Interviewer: What is the target?

Designer: Cmr5, a subunit of type III-B CRISPR complexes. The site is mostly helical, with nonpolar Phe, Ile and Ala side chains flanked by polar and charged ones. All structures and binding changes here are predicted, not measured.

Interviewer: The target sequence is MMNIDRLCAEIGFLIPREDIDVSKQENVIRKALAILSQEGIFAYIIYLESEGGNIKWDTGKEKIGDDEKSHRLITFYSAKLLNKLNKLNFPDEVFEPENEKIKLLLKGAEDRTDPDPLWNQLTKKLRNELTKSGSILEDIHQMFFIKQVLEQMLTYALYRARSLR

The starting 68-residue minibinder is SKKKKSAKELIKEFFKDNPDELEEVKSSGGSYAPLLKLLFKALAYGRENGASMKDIVDEFFDYLKENR

Backbone model:
């Protein structure tokens, strides 16, 4: 039997990083938790994708900032948590080896010809899994369970982020 | 003679018909509130024209990423 509280704590602990601005991380986690709680899972995923990347990619900026990095970490670990709970259908290589995947994720696109493949794979797969026929969005009991699990993960992440101040 | 438009065609028409809202999303850098509002309008349009939620969401984001 899987201990969900322990899993939420383990994964939530990984979301904040010492090499990202502490205030920005805490604010991002708090806002993500609020949107999830008030707006639901679909809104949460859209929020994360919008803030984790720049839809007007050609603003002259070549690299994502700490704000985008924090949203990307929440997205990655949300997907990983749900995949470990058998609620998504991601192949393990999306998440492993974790250190290498996180490094690529936080590097972002190097220029506008770079497809940023890990970020785009992650976000597209998340959207598809939530909007396909038979998805968790069609099952109110699964929606409620997933919402609670993600909120618990983010609560642990928030405590961890506060400890880094 | 083709009666049913693809989700891609529907999304192209949708953004052509909503230029001010598209500009609001672009100028905000893809900010959540205007993005989500526009996405729900696109979903309503797609539903009226028989497109699946998955296809509309896919084409919506593909369009935004391709048409900067």
């Amino acid at each position: 039997m899987m201990n969900i509280d322990r899993l939420c704590a383990e994964i939530g602990f990984l979301i904040p990083r010492e090499d990202i601005d502490v205030s920005k991380q805490e604010n991002v986690i708090r806002k993500a938790l609020a949107i999830l709680s008030q707006e639901g899972i679909f809104a949460y995923i859209i929020y994360l994708e919008s803030e984790g990347g720049n839809i007007k990619w050609d603003t002259g900026k070549e690299k994502i900032g700490d704000d985008e990095k924090s949203h990307r970490l929440i997205t990655f670990y949300s997907a990983k948590l749900l995949n470990k709970l058998n609620k998504l259908n991601f192949p393990d290589e999306v998440f492993e080896p974790e250190n290498e995947k996180i490094k690529l994720l936080l590097k972002g696109a190097e220029d506008r010809t770079d497809p940023d493949p890990l970020w785009n794979q992650l976000t597209k797969k998340l959207r598809n899994e939530l909007t396909k026929s038979g998805s968790i969005l069609e099952d109110i009991h699964q929606m409620f369970f997933i919402k609670q699990v993600l909120e618990q993960m983010l609560t642990y992440a928030l405590y961890r982020a506060r400890s880094l101040r | 003679s083709k009666k049913k438009k693809s989700a891609k065609e529907l999304i192209k028409e949708f953004f052509k018909d909503n230029p001010d809202e598209l500009e609001e999303v672009k100028s905000s850098g893809g900010s959540y509130a205007p993005l989500l509002k526009l996405l729900f309008k696109a979903l309503a349009y797609g539903r009226e024209n028989g497109a699946s939620m998955k296809d509309i969401v896919d084409e919506f984001f593909d369009y935004l990423k391709e048409n900067r």

How does it sit?

Designer: Its third helix lies against target Phe42, Ile46 and Tyr47, and its fourth reaches target Glu49 and Arg127. Substitutions are always in the binder, and the partners they touch are the target's. Each design is compared with the best so far, the reference.

Interviewer: Binder Phe15, in the first helix, has no lasting target contact. What affinity change is expected for p.Phe15Met?

Designer: None to speak of. Methionine makes no steady contact either, and the reference stays.

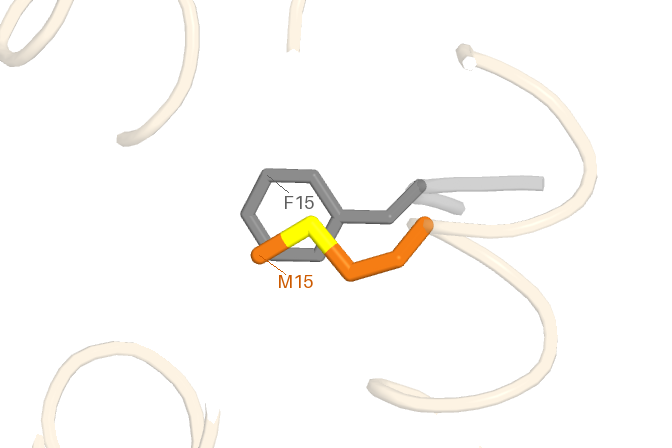
In p.Phe15Met the old side chain is gray and the new orange, with no target residue, otherwise blue, near enough to draw. These views use one predicted model apiece and draw its polar contacts as dashes; a bond that most other predictions lack is treated as absent in the text.

Interviewer: Leu36, in the third helix, rests on target Ile46. Does p.Leu36Tyr give better affinity than the reference?

Designer: Yes, better predicted affinity, so it becomes the reference. Tyrosine spans target Phe42, Ala43 and Ile46, probably burying more nonpolar surface. Binder Gly30 loses a backbone hydrogen bond, while Tyr32 and Phe61 gain packing.

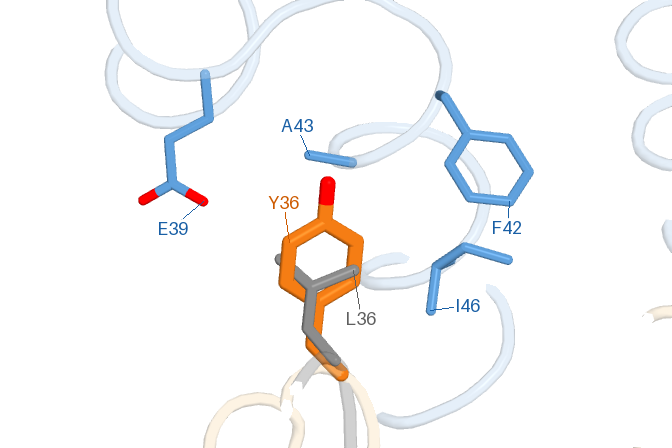
Substitution p.Leu36Tyr is shown with target Phe42, Ala43 and Ile46.

Interviewer: In the fourth helix, Phe61 touches target Ile46, Glu49, Ile55 and Arg127. Lys65 salt-bridges Glu49, hydrogen-bonds Asn120 and touches Ile55. How would you characterise p.Phe61Glu/p.Lys65His?

Designer: Very unfavourable: predicted binding suffers badly, and no reliable arrangement emerges. Putting an acid near Glu49 while removing its lysine partner could explain it.

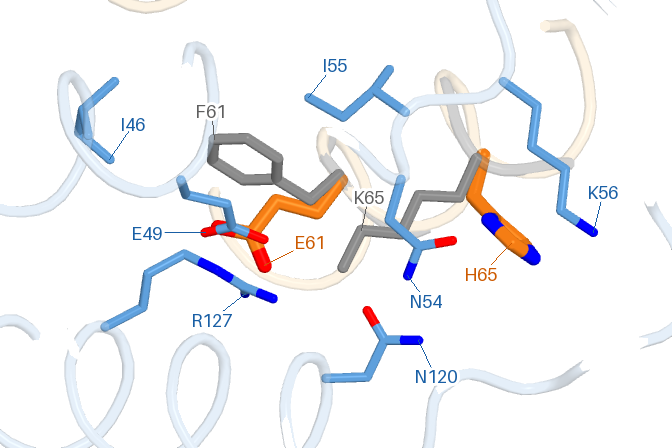
Substitutions p.Phe61Glu/p.Lys65His are laid onto the reference pose near target Ile46, Glu49 and Arg127.

Interviewer: Met53 rests on target Phe42 and Thr131, and Phe61 is as before. Does the binder bind better with p.Met53Gly/p.Phe61Gln?

Designer: No, far worse in the model, with its placement uncertain. Both remove nonpolar bulk, and glycine may loosen the helix; their shares are unknown.

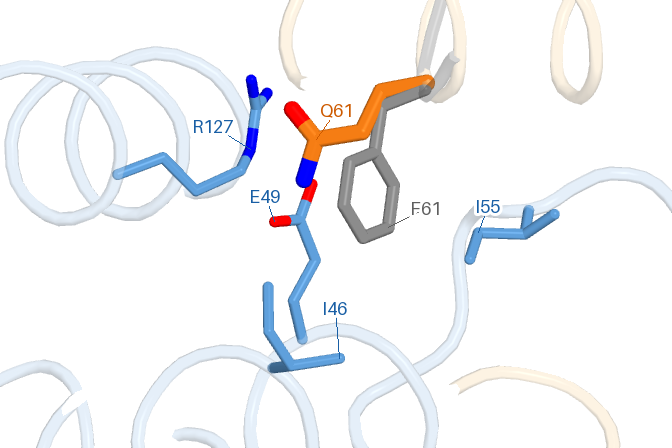
Substitution p.Phe61Gln is overlaid on the reference pose beside target Ile46, Glu49, Ile55 and Arg127.

Interviewer: Tyr32 lies against target Ile35, Ile46, Tyr47 and Glu51 and hydrogen-bonds Glu39. Asp58 salt-bridges Arg127. What would you anticipate from p.Tyr32Phe/p.Asp58Asn?

Designer: A predicted improvement, and both carry forward. Phenylalanine gives up the Glu39 bond but adds Ala43, keeping a backbone bond to Glu51. Asparagine hydrogen-bonds Arg127 and Asn128. Either could be responsible.

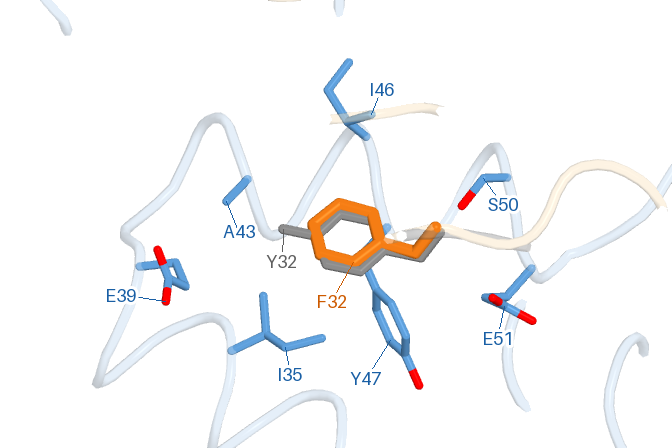
Substitution p.Tyr32Phe appears among target Ile35, Glu39, Ala43, Ile46 and Tyr47.

Interviewer: Binder Leu39 sits on target Phe42 and Ile46. Does p.Leu39Arg disrupt association?

Designer: Yes, severely in the prediction, which finds no dependable binding position. Burying a charge against those nonpolar residues is probably costly.

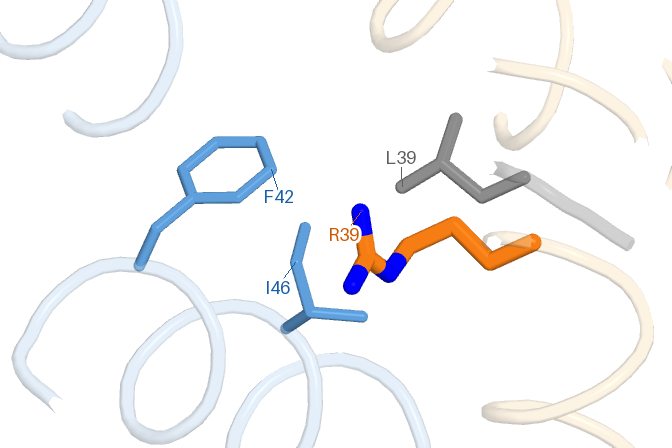
Substitution p.Leu39Arg is drawn with target Phe42 and Ile46.

Interviewer: Phe40 only grazes target Phe42, and Lys54 touches Asn128 and Thr131. What is the expected affinity change for p.Phe40Lys/p.Lys54Met?

Designer: A predicted increase, making this the reference. Lys40 has no lasting contact, while Met54 also reaches target Lys132. Removing a positive charge near that lysine might help, but neither substitution is isolated.

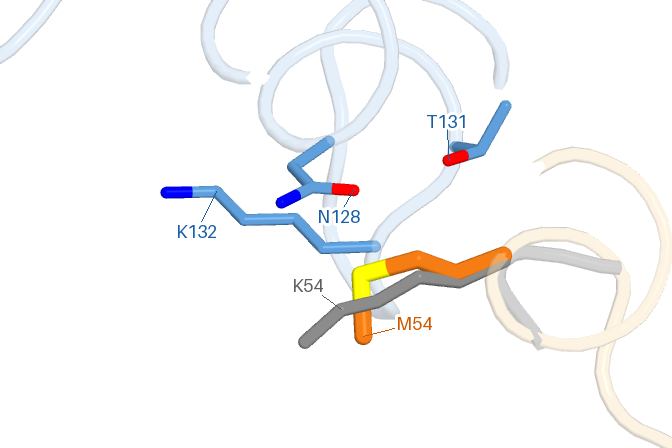
Substitution p.Lys54Met is shown beside target Asn128, Thr131 and Lys132.

Interviewer: Met54 has those three partners, and Phe32 covers target Ile35, Ala43, Ile46 and Tyr47. Does p.Phe32Tyr/p.Met54Lys beat the reference's affinity?

Designer: No, predicted affinity is about equal, so the reference stays. Tyrosine regains the Glu39 bond, and lysine keeps methionine's partners. This weakens the charge explanation and hints that Asn58 and Lys40 contributed more to the earlier gains, though effects could cancel.

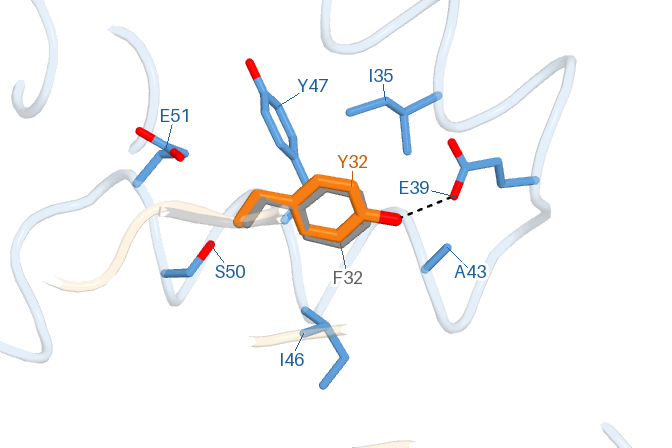
Substitution p.Phe32Tyr appears with target Ile35, Glu39, Ile46 and Tyr47.

Interviewer: Leu39 still meets target Phe42 and Ile46. What effect does p.Leu39Phe have?

Designer: Modelled binding suffers greatly. The ring touches only Ile46, and binder Tyr36 loses Phe42 and Ile46. A new salt bridge from binder Arg68 to target Asp114 doesn't compensate. Shape apparently matters here as well as hydrophobicity.

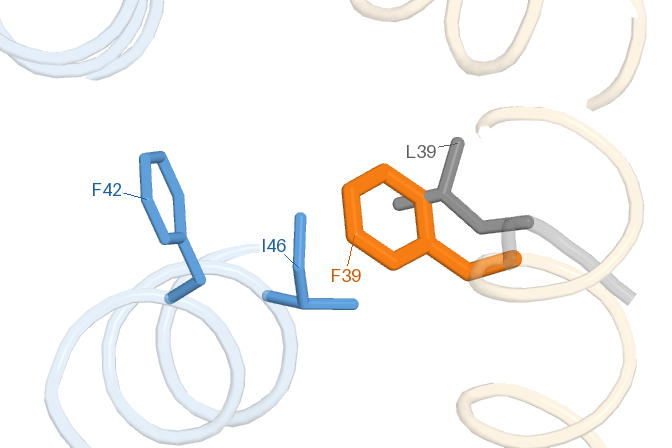
Substitution p.Leu39Phe is drawn against target Phe42 and Ile46.

Interviewer: Phe15 and Ala33 lack steady contacts, while Val57 touches target Phe42 and Arg127. Is binding better with p.Phe15Met/p.Ala33Pro/p.Val57Ser?

Designer: Yes, better as computed, and all three are kept. Met15 and Pro33 stay clear of the target, and Ser57 retains only Arg127, so contacts don't explain the gain. Proline might steady the start of the third helix.

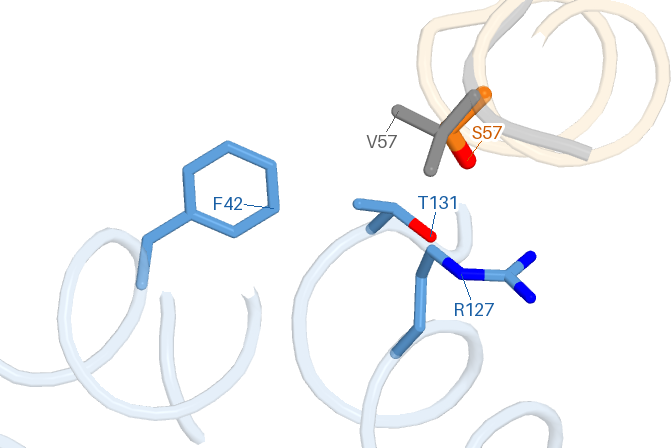
Substitution p.Val57Ser is shown near target Phe42, Arg127 and Thr131.

Interviewer: Ser57 touches Arg127, and Phe32 covers its patch around target Ile46. What outcome would you anticipate for p.Phe32His/p.Ser57Ile?

Designer: A large predicted decline. Histidine bonds to Glu39 but loses Ala43, Ile46 and Glu51, while isoleucine adds Phe42 and Thr131. The smaller, more polar ring may cover the patch poorly, or isoleucine may crowd the interface.

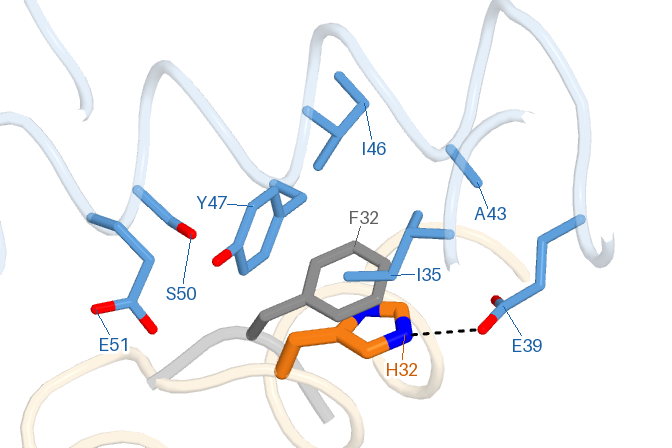
Substitution p.Phe32His appears among target Ile35, Glu39, Ile46 and Tyr47.

Interviewer: Gly29, in a loop, brushes target Ile55, Lys56 and Trp57. Tyr36 covers Phe42, Ala43 and Ile46, and Asn58 bonds to Arg127 and Asn128. Does p.Gly29Glu/p.Tyr36His/p.Asn58Leu disrupt association?

Designer: Yes, it is predicted to weaken. Glutamate only skims Ile55, histidine Glu39 and Ala43, and leucine Lys124 and Asn128. Lost packing and hydrogen bonds probably both contribute.

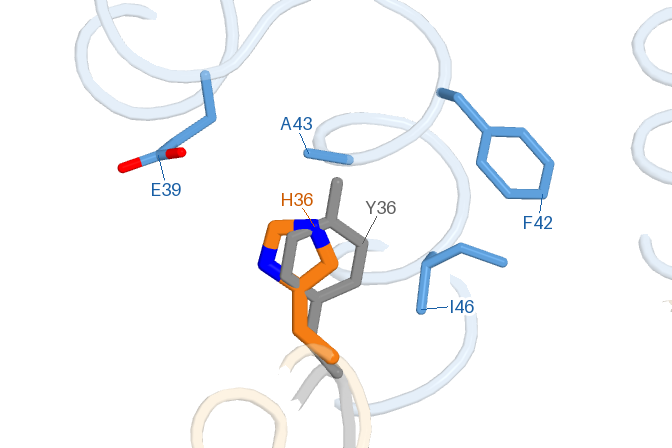
Substitution p.Tyr36His is drawn with target Glu39, Phe42, Ala43 and Ile46.

Interviewer: Phe32 has its usual partners, and Met53 touches target Phe42 and Thr131. What affinity change is expected for p.Phe32Tyr/p.Met53Lys?

Designer: Essentially none, and the reference stands. Tyrosine again trades Ala43 for the Glu39 bond. Lysine keeps both of methionine's partners, presumably through its long carbon chain.

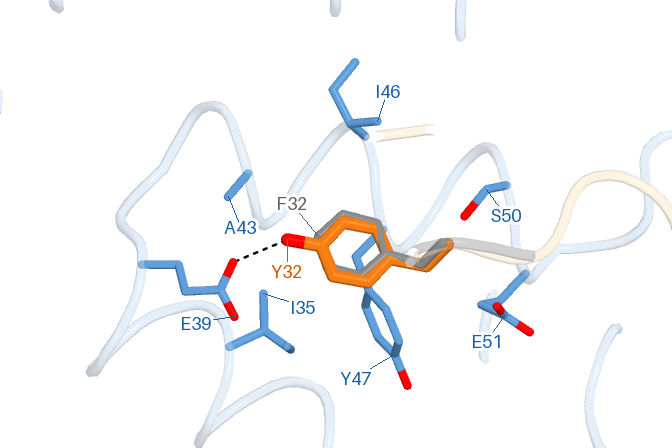
Substitution p.Phe32Tyr is shown beside target Glu39, Ala43, Ile46 and Tyr47.

Interviewer: Binder Leu35 touches target Ser50 and Ile55, while Leu39 and Phe61 share Ile46. Does p.Leu35Ile/p.Leu39Ser/p.Phe61Met improve affinity?

Designer: No, predicted affinity is far poorer. Isoleucine makes only glancing contacts, serine none that last, and methionine keeps just Glu49 and Arg127. Binder Tyr36 also loses Phe42. The nonpolar centre seems to come apart.

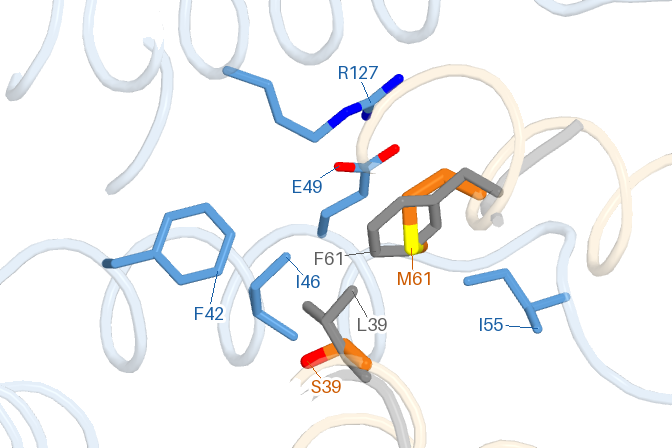
Substitutions p.Leu39Ser/p.Phe61Met appear with target Phe42, Ile46, Glu49 and Arg127.

Interviewer: And p.Leu39Ser alone, replacing the leucine on target Phe42 and Ile46?

Designer: Strongly unfavourable for predicted binding, with no trustworthy placement. Serine is probably too small and polar to fill that space. It could account for the preceding loss by itself.

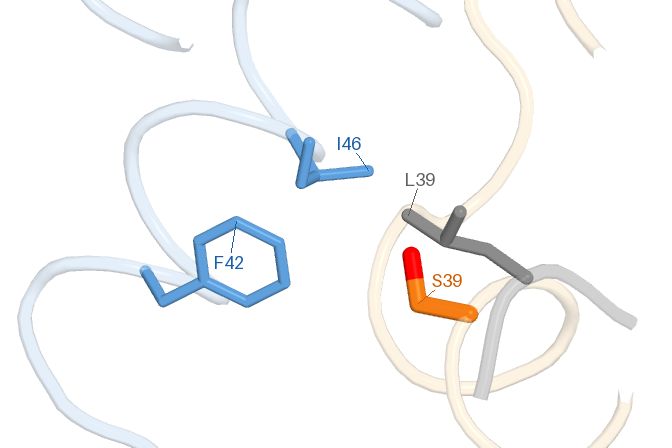
Substitution p.Leu39Ser is laid onto the reference pose by target Phe42 and Ile46.

Interviewer: Lys26, in the second helix, touches target Trp57, and Phe61 keeps its earlier partners. Does the binder bind better with p.Lys26Leu/p.Phe61Tyr?

Designer: No, about the same in the model, so neither is kept. Leucine loses Trp57, and tyrosine retains only Glu49 and Arg127. New hydrogen bonds from the binder to the target's Ser50 and Ile55 backbone may offset that.

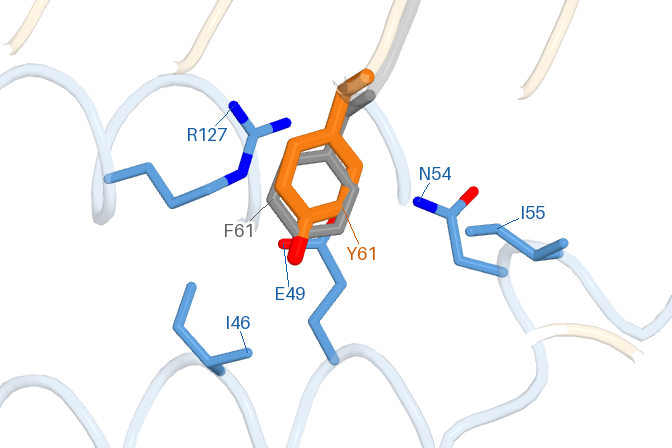
Substitution p.Phe61Tyr is drawn near target Ile46, Glu49, Ile55 and Arg127.

Interviewer: Which design is best overall?

Designer: The one carrying p.Phe15Met/p.Tyr32Phe/p.Ala33Pro/p.Leu36Tyr/p.Phe40Lys/p.Lys54Met/p.Val57Ser/p.Asp58Asn, predicted to bind far better than the start, with a well-defined interface.

Its sequence is SKKKKSAKELIKEFMKDNPDELEEVKSSGGSFPPLYKLLKKALAYGRENGASMMDISNEFFDYLKENR

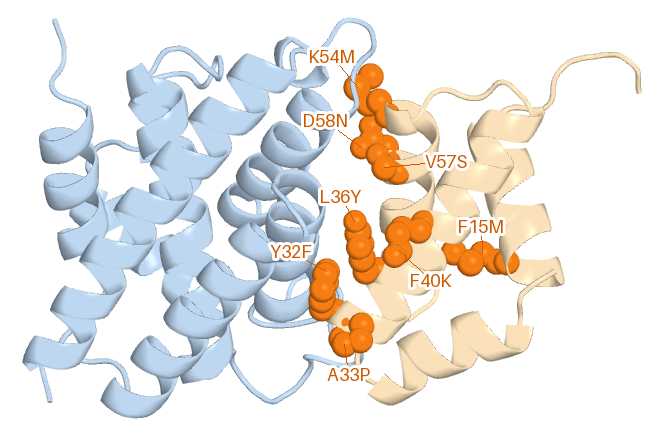
The final complex shows the target pale blue, the binder pale orange and the substituted side chains as orange spheres.

Interviewer: What does this target want from a binder?

Designer: The predictions favour close nonpolar cover of target Phe42 and Ile46. The clearest evidence is for tyrosine at binder position 36 and leucine at 39, where arginine, phenylalanine and serine all fare badly.

The remaining preferences come from combined substitutions and are less certain. They favour phenylalanine or tyrosine at binder positions 32 and 61, a long side chain at 53, and serine at 57 with asparagine at 58 facing target Arg127. Position 54 accepts methionine or lysine, and 40 needs no ring. They argue against histidine at 32 or 36, giving up the ring at 61, and assuming that more contacts mean a better design.